# Antibody substitutions against a Microbacterium DUF2795 domain-containing protein

Target, the DUF2795 domain-containing protein: MTASVSRLDRFLAGMEYPATTDDLVREATRDGLSDEDLAVLDALPAARFDSSFDVRRAMVARHELIAA

Starting antibody Fv, with heavy (HC) and light (LC) chains each numbered sequentially: VH: EVQLVESGGGLVQPGGSLRLSCAASGFTFGDSLMHWVRQAPGKGLEWVASILLNTGHTYYADSVKGRFTISADTSKNTAYLQMNSLRAEDTAVYYCARLTVDILLGSTNVYWGQGTLVTVSS VL: DIQMTQSPSSLSASVGDRVTITCRASQSIDDDLAWYQQKPGKAPKLLIYSASSLYSGVPSRFSGSRSGTDFTLTISSLQPEDFATYYCQQSNALNGFQRTFGQGTKVEIK

Predicted starting complex, target first:
């Protein structure tokens, strides 16, 4: 499971919480994350997240809604 | 299917303005990063501007900063490039491109429009 | 700003040849490099993203690799439809959100 920790995962773990979607995009840009990672963060609903777990849960939920 | 169609190109004098549109179809809200990329006749590709469609964050190449404005209307699935203070060196075919990521499938998709020609000439 | 130095500017090769095109970044860009193919009058087509990932629908004769700041596109057995201009593009955000293309490599088939 952790044999390959993505750059996005490391970014989320290192963020200061609580963080808004806008905070995540702004800080990800500053930290040099890829276009792919920025696109994923941008797709999150406008919200305030209390932890990296809550961000990751929202990312999964967003993709499930798009796929429906 | 996703399709991107650019429009708004044409002939304009130096110092003039144009607004380009990039209309998307098959696009769902929250798909995320759009770029404008231009190509002068006989030359290579040059990135111009980008927008993150959901949060509205925008980015510009130094060559256009202060003169061009990228924007989007998500209700119309359309991005725009407002070009002011146009110069001869802005003459190019302007492409829009869109990057999407499906995090569950781990896939990345990139779509390009056909391009629209902007000619800046006196 | 990150400079992308692409070489060669043009090459001629025969069908079946192995073709190698290189891009050098002026500083580290991690794996944030893409390779595009463009034919006259057409929009660019993505071949490789993240330095070495093959884009969906792209023939397996195309491959990408990285050694430090040196990036390589390889066509293992050139086909007639591979006549085109090839561009690398960096997308690393650490130096501001700047996207830089290489100058392009025109591949002509003998």
């Amino acid at each position: 499971m952790t044999a390959s920790v993505s750059r996005l995962d490391r970014f989320l773990a290192g963020m200061e919480y609580p963080a808004t979607t806008d905070d995540l995009v702004r800080e990800a840009t500053r930290d040099g994350l890829s276009d792919e990672d920025l696109a994923v963060l941008d797709a999150l609903p406008a919200a305030r997240f209390d932890s990296s777990f809550d961000v990751r849960r929202a990312m999964v939920a967003r993709h499930e809604l798009i796929a429906a | 299917e996703v399709q991107l169609v650019e429009s708004g190109g044409g002939l304009v004098q130096p110092g003039g303005s144009l607004r380009l549109s990039c209309a998307a179809s098959g696009f769902t809200f929250g798909d995320s990063l759009m770029h404008w990329v231009r190509q002068a006749p006989g030359k290579g590709l040059e990135w111009v501007a980008s927008i993150l469609l959901n949060t509205g964050h925008t980015y510009y190449a130094d060559s256009v900063k202060g003169r061009f404005t990228i924007s989007a209307d998500t209700s119309k699935n359309t991005a725009y490039l407002q070009m002011n203070s146009l110069r001869a060196e802005d003459t190019a075919v302007y492409y829009c491109a869109r990057l999407t990521v499906d995090i569950l499938l781990g896939s990345t998709n990139v779509y390009w429009g056909q391009g629209t020609l902007v000619t800046v000439s006196s | 700003d990150i400079q992308m130095t692409q070489s060669p500017s043009s090459l001629s090769a025969s069908v079946g040849d192995r073709v190698t095109i290189t891009c050098r970044a002026s500083q580290s860009i991690d794996d944030d490099l893409a390779w595009y193919q463009q034919k006259p009058g057409k929009a660019p087509k993505l071949l490789i993203y993240s330095a070495s990932s093959l884009y969906s629908g792209v023939p397996s004769r195309f491959s990408g690799s990285r050694s430090g700041t040196d990036f390589t596109l390889t066509i293992s057995s050139l086909q007639p439809e591979d006549f085109a201009t090839y561009y690398c593009q960096q997308s690393n955000a650490l130096n501001g959100f700047q996207r830089t293309f290489g100058q392009g490599t025109k591949v002509e088939i003998k």

All structures and binding effects here are model predictions, not experimental findings.

## CDR-H1, CDR-H2 and CDR-L1

Q: With the starting design as the reference, what does HC Y59L with LC D30R do?

A: Predicted affinity falls sharply. In CDR-H2, leucine still touches target T29 but lacks the hydroxyl that hydrogen-bonded to it. In CDR-L1, a salt bridge to target R7 gives way to two positive charges side by side. The arginine's new hydrogen bond to the target G32 backbone apparently cannot offset these losses.

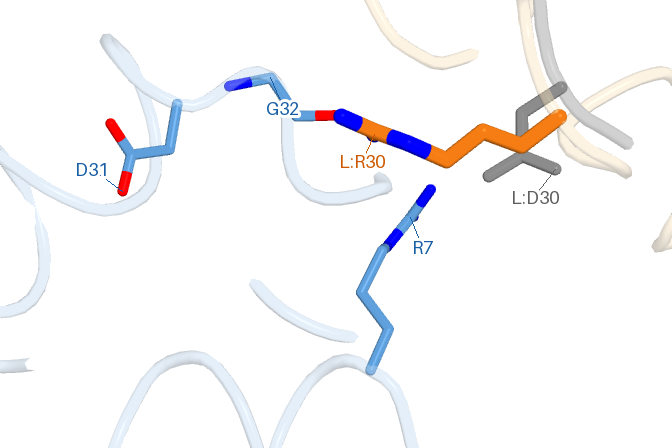
LC D30R near target R7, D31 and G32, with the old side chain gray, the new one orange and target residues blue. The close-ups each come from a single predicted structure, whose polar contacts are dashed; only those that persist from model to model count as bonds in the text.

Q: How does HC S32L/T55G fare?

A: The calculation strongly disfavors it. HC position 32 only grazes the target with either residue. HC T55 grips target D42 through both backbone and side chain, while glycine keeps just the backbone hydrogen bond. HC L53 also loses its bond to D42, suggesting that the CDR-H2 loop's hold loosens.

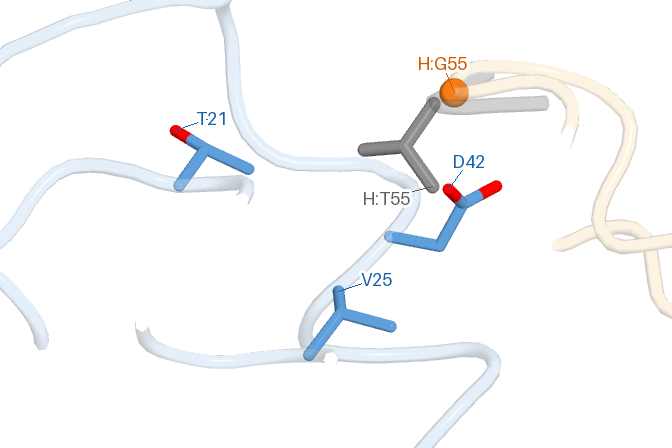
HC T55G with target T21, V25 and D42.

## CDR-L3 and the heavy-chain loops

Q: What follows from HC H57F with LC A93N?

A: Predicted binding is improved, and this mutant becomes the reference. In CDR-H2, phenylalanine gives up histidine's hydrogen bond to target D22 but lies against D22, V25 and R26. In CDR-L3, asparagine keeps alanine's contact with target G32, and its amide adds hydrogen bonds to target D35 and the L33 backbone. Either substitution could account for the gain.

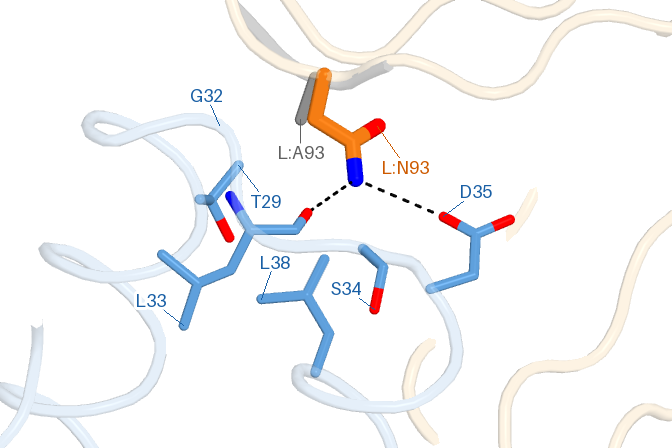
LC A93N with target T29, G32, L33, S34, D35 and L38.

Q: What about HC L33G with LC S91T?

A: Predicted binding is greatly reduced. LC T91 moves closer to target D35 than serine did, forming a backbone hydrogen bond. Glycine, however, removes the CDR-H1 side chain that rested on D35, and HC L52 loses contact with target L38. A gap in this packing may outweigh the new bond.

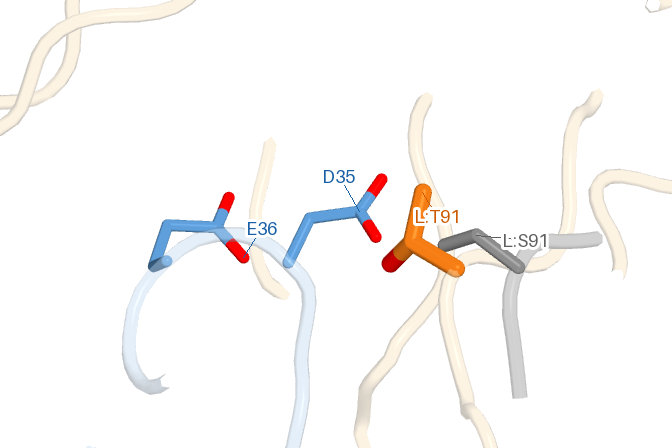
LC S91T beside target D35 and E36.

Q: How does the calculation treat HC F29Y with LC N93Y?

A: It is heavily disfavored, and no reliable pose emerges. HC F29 had no stable contact with the target, whereas LC N93 made two hydrogen bonds. Tyrosine may be too bulky for that spot beside the target's loop, though a disturbance within CDR-H1 is also possible.

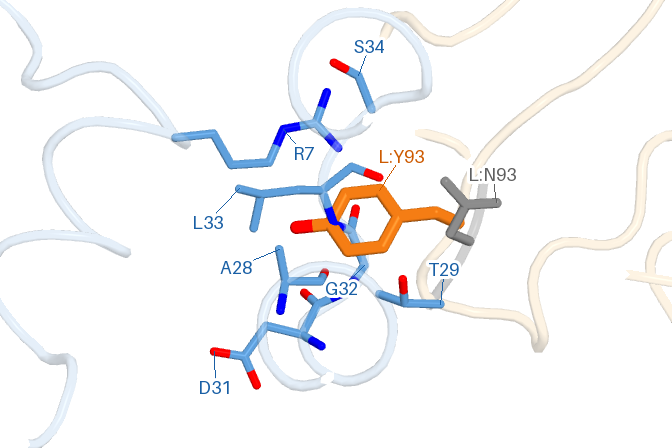
LC N93Y, overlaid on the reference pose, with target R7, A28, T29 and D31 to S34.

## The heavy chain against the target's helices

Q: What is the effect of HC L52G/L104I?

A: Predicted affinity falls. In CDR-H3, isoleucine touches target H63 just as leucine did. The clearer change is in CDR-H2, where HC L52 covered target L38 and D42 and glycine hardly reaches D42. HC Y59 also leaves target T29, so the leucine may help seat the whole loop.

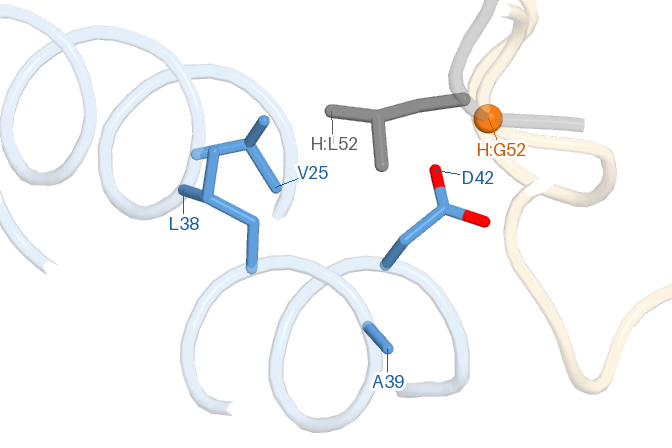
HC L52G with target V25, L38, A39 and D42.

Q: And HC L33F/L52I?

A: This pair is disfavored by the calculation. Phenylalanine extends its reach from target D35 to L38 and A39, while isoleucine trades target L38 for V25. Meanwhile, hydrogen bonds from HC L53 to target D42 and from HC Y59 to target T29 disappear. The reshaped hydrophobic cluster seems to displace useful polar contacts.

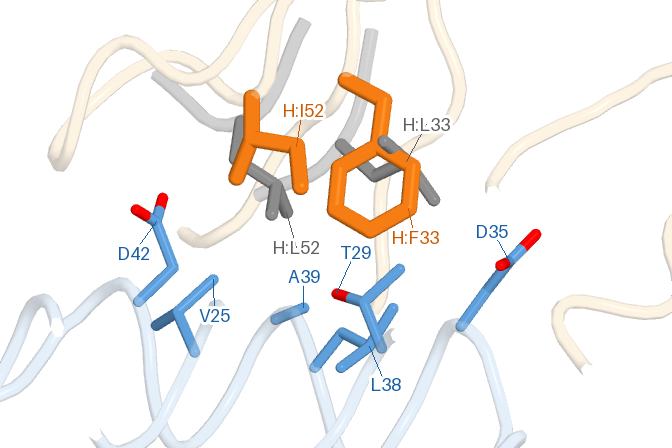
HC L52I and L33F with target V25, T29, D35, L38, A39 and D42.

Q: Where does HC F29M/V101S leave binding?

A: Predicted binding is reduced. Neither residue at HC position 29 engages the target consistently. In CDR-H3, valine touched target E36 and V40, but the smaller, polar serine retains only E36. Losing a hydrophobic partner for V40 is a plausible cause.

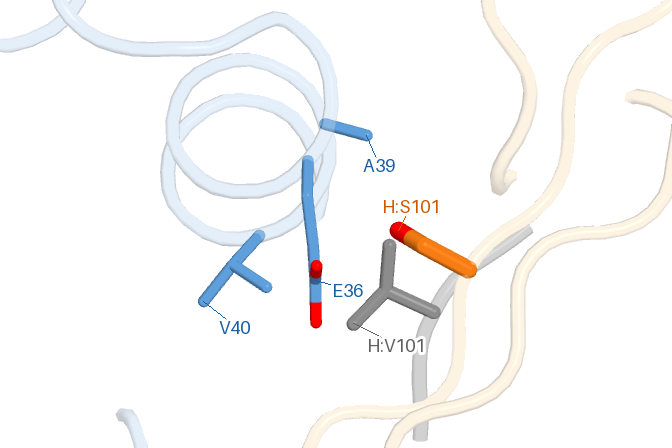
HC V101S with target E36, A39 and V40.

Q: What happens with HC F57D and LC S50N?

A: There is a steep fall in predicted affinity. LC position 50, in CDR-L2, skims target E36 before and after. HC D57 hardly reaches target V25, abandoning the ring's broad contact with D22, V25 and R26. A negative charge near D22 probably adds to the cost.

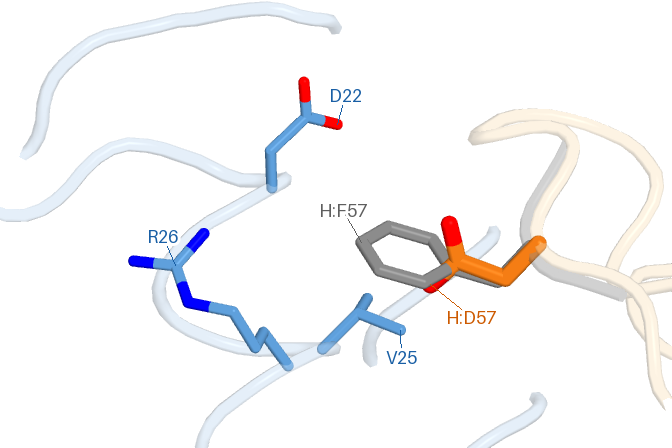
HC F57D with target D22, V25 and R26.

Q: What comes of HC S32W/L33N?

A: The calculation strongly disfavors this mutant and cannot place it with confidence. Tryptophan adds bulk where serine only brushed target A39 and D42, and asparagine replaces the leucine resting on target D35. Crowding, lost packing or both could be responsible.

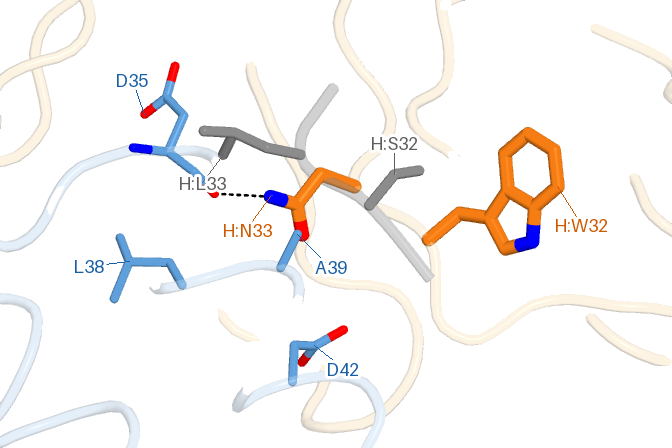
HC L33N and S32W with target D35, L38, A39 and D42.

## Around target R7 and D42

Q: How does LC D32R/Q98H compare with the reference?

A: Predicted affinity rises, making this the new reference. In CDR-L1, arginine gives up a salt bridge to target R7 and puts a like charge near it, but hydrogen-bonds to the target G32 backbone and lies against S34. Reaching this loop may be worth the repulsion, especially as LC D30 still pairs with R7. LC position 98 has no lasting target contact, though an indirect contribution is possible.

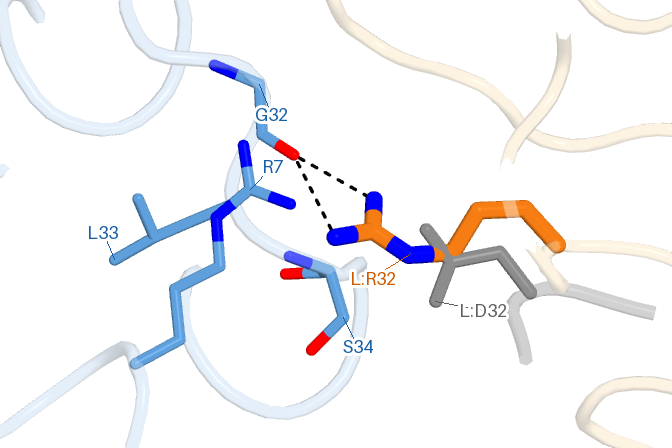
LC D32R with target R7, G32, L33 and S34.

Q: What does HC N54Y with LC Y49F do?

A: Predicted binding is essentially unchanged, so the reference stays. HC Y54 keeps its own backbone bond to target D42 but loses asparagine's bonds to the D42 and L44 backbones. In exchange it touches target A43 and hydrogen-bonds to R62, perhaps an even trade. LC framework position 49 remains at the fringe of target E36.

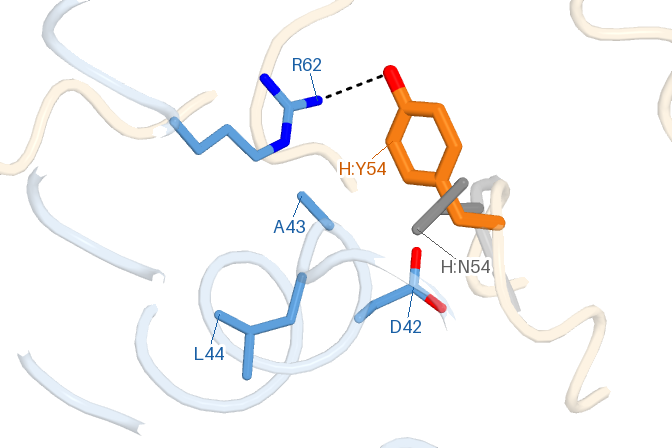
HC N54Y with target D42, A43, L44 and R62.

Q: What if HC F57H and LC R32D restore two starting residues?

A: Predicted affinity drops. Histidine regains its hydrogen bond to target D22 and touches V25 and R26. Aspartate loses the contacts with target G32 and S34 without recovering the R7 salt bridge. This supports keeping phenylalanine and arginine together but does not apportion the benefit.

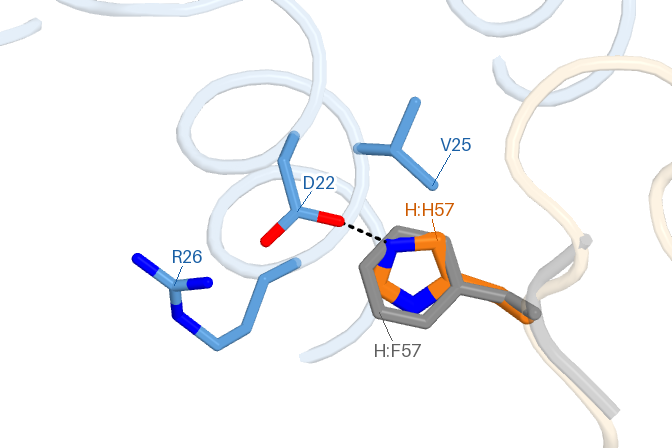
HC F57H with target D22, V25 and R26.

Q: How does HC N54R/I103N fare?

A: Predicted binding is much reduced, with no dependable pose. HC N54 bonded to the target backbone at D42 and L44, and HC I103 rested on target M59 and H63. Since tyrosine was tolerated at position 54, size alone is an unlikely explanation. Positive charge near target R62, or lost hydrophobic contact from CDR-H3, may matter more.

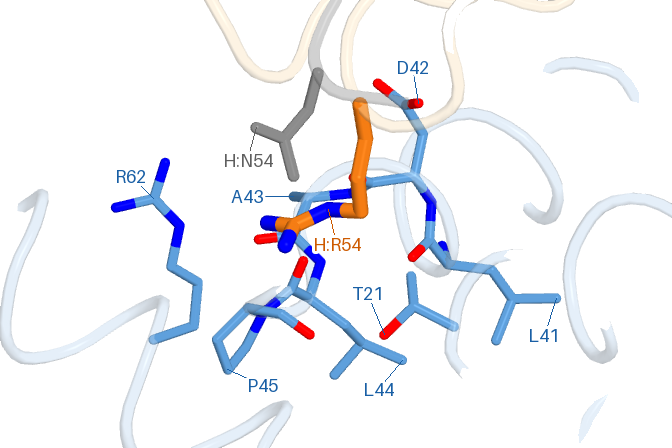
HC N54R, overlaid on the reference pose, with target T21, L41 to P45 and R62.

Q: What about HC L53A with LC D30Q?

A: The calculation disfavors it by a wide margin. Neutral glutamine loses the salt bridge to target R7 and only grazes target R30. HC A53 loses the backbone bond to target D42, and HC N54 drops a bond there too. Leucine may therefore support the loop's shape, although the two losses cannot be separated.

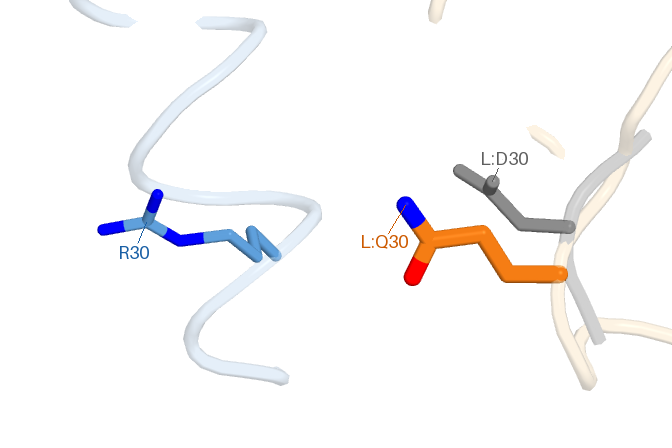
LC D30Q near target R30, with the reference binder overlaid on the mutant's pose.

## Around target V40 and D35

Q: What is the result of HC I103Y with LC R99K?

A: It is favored by the calculation and becomes the reference. In CDR-H3, tyrosine keeps target M59 and exchanges H63 for V40, while neighboring HC L104 gains target V60. The ring plausibly suits this hydrophobic patch. In CDR-L3, lysine preserves the salt bridge to target D35, and LC F97 now touches D35 too. Both substitutions may contribute.

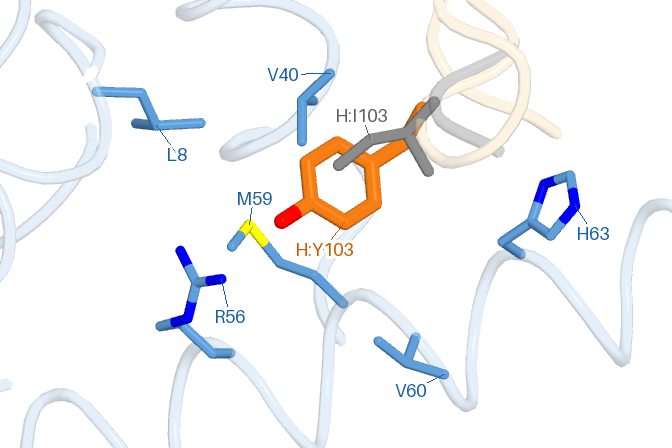
HC I103Y with target L8, V40, R56, M59, V60 and H63.

Q: What does HC D31Y with LC K99R do?

A: Predicted binding is reduced. In CDR-H1, aspartate lay against target A39, V40 and A43, whereas tyrosine keeps A43 and turns toward R62 and I66. Arginine maintains the target D35 salt bridge, but LC F97 loses its contact there. The shorter side chains may fit better at one or both sites.

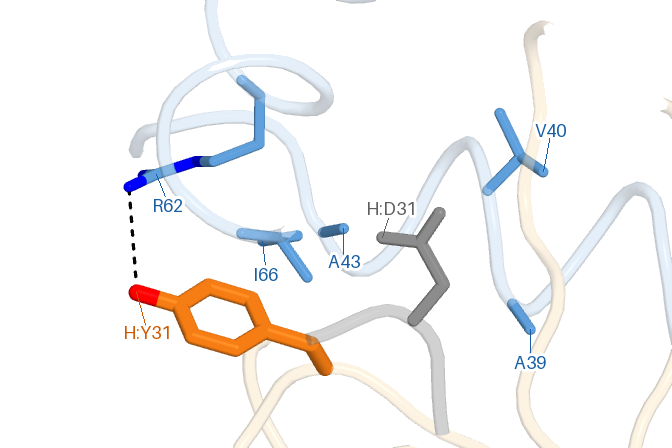
HC D31Y with target A39, V40, A43, R62 and I66.

## What this target wants from a binder

The best design carries HC H57F/I103Y and LC D32R/A93N/Q98H/R99K. Its modelled interface is confident, and its predicted binding is greatly improved over the start.

Its sequence: VH: EVQLVESGGGLVQPGGSLRLSCAASGFTFGDSLMHWVRQAPGKGLEWVASILLNTGFTYYADSVKGRFTISADTSKNTAYLQMNSLRAEDTAVYYCARLTVDYLLGSTNVYWGQGTLVTVSS VL: DIQMTQSPSSLSASVGDRVTITCRASQSIDDRLAWYQQKPGKAPKLLIYSASSLYSGVPSRFSGSRSGTDFTLTISSLQPEDFATYYCQQSNNLNGFHKTFGQGTKVEIK

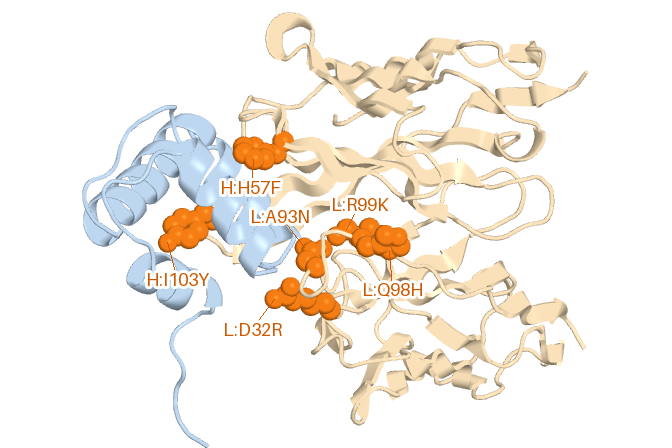
The final complex, with the target pale blue, the binder pale orange and side chains that differ from the start as orange spheres.

Because substitutions came in pairs, individual preferences are inferences. The predictions favor polar anchors: HC L53, N54 and T55 hydrogen-bonding to target D42, HC Y59 offering a hydroxyl to target T29, and an acidic LC D30 facing target R7. Target D35 suits a positive charge at LC 99 and a compact amide at LC 93, while LC R32 reaches the target's G32 backbone.

Around these anchors, they favor well-fitted hydrophobic side chains: leucines at HC 33 and 52 over target D35 and L38, phenylalanine at HC 57 over target V25, and HC V101, Y103 and L104 across target V40, M59 and V60.

They disfavor mutants that strip packing side chains to glycine, put small polar residues on the hydrophobic patches, remove the charge pair between LC D30 and target R7, or add bulk at HC 31 to 33 or LC 93. Extra contacts tend not to pay when the CDR-H2 hydrogen bonds are lost along the way.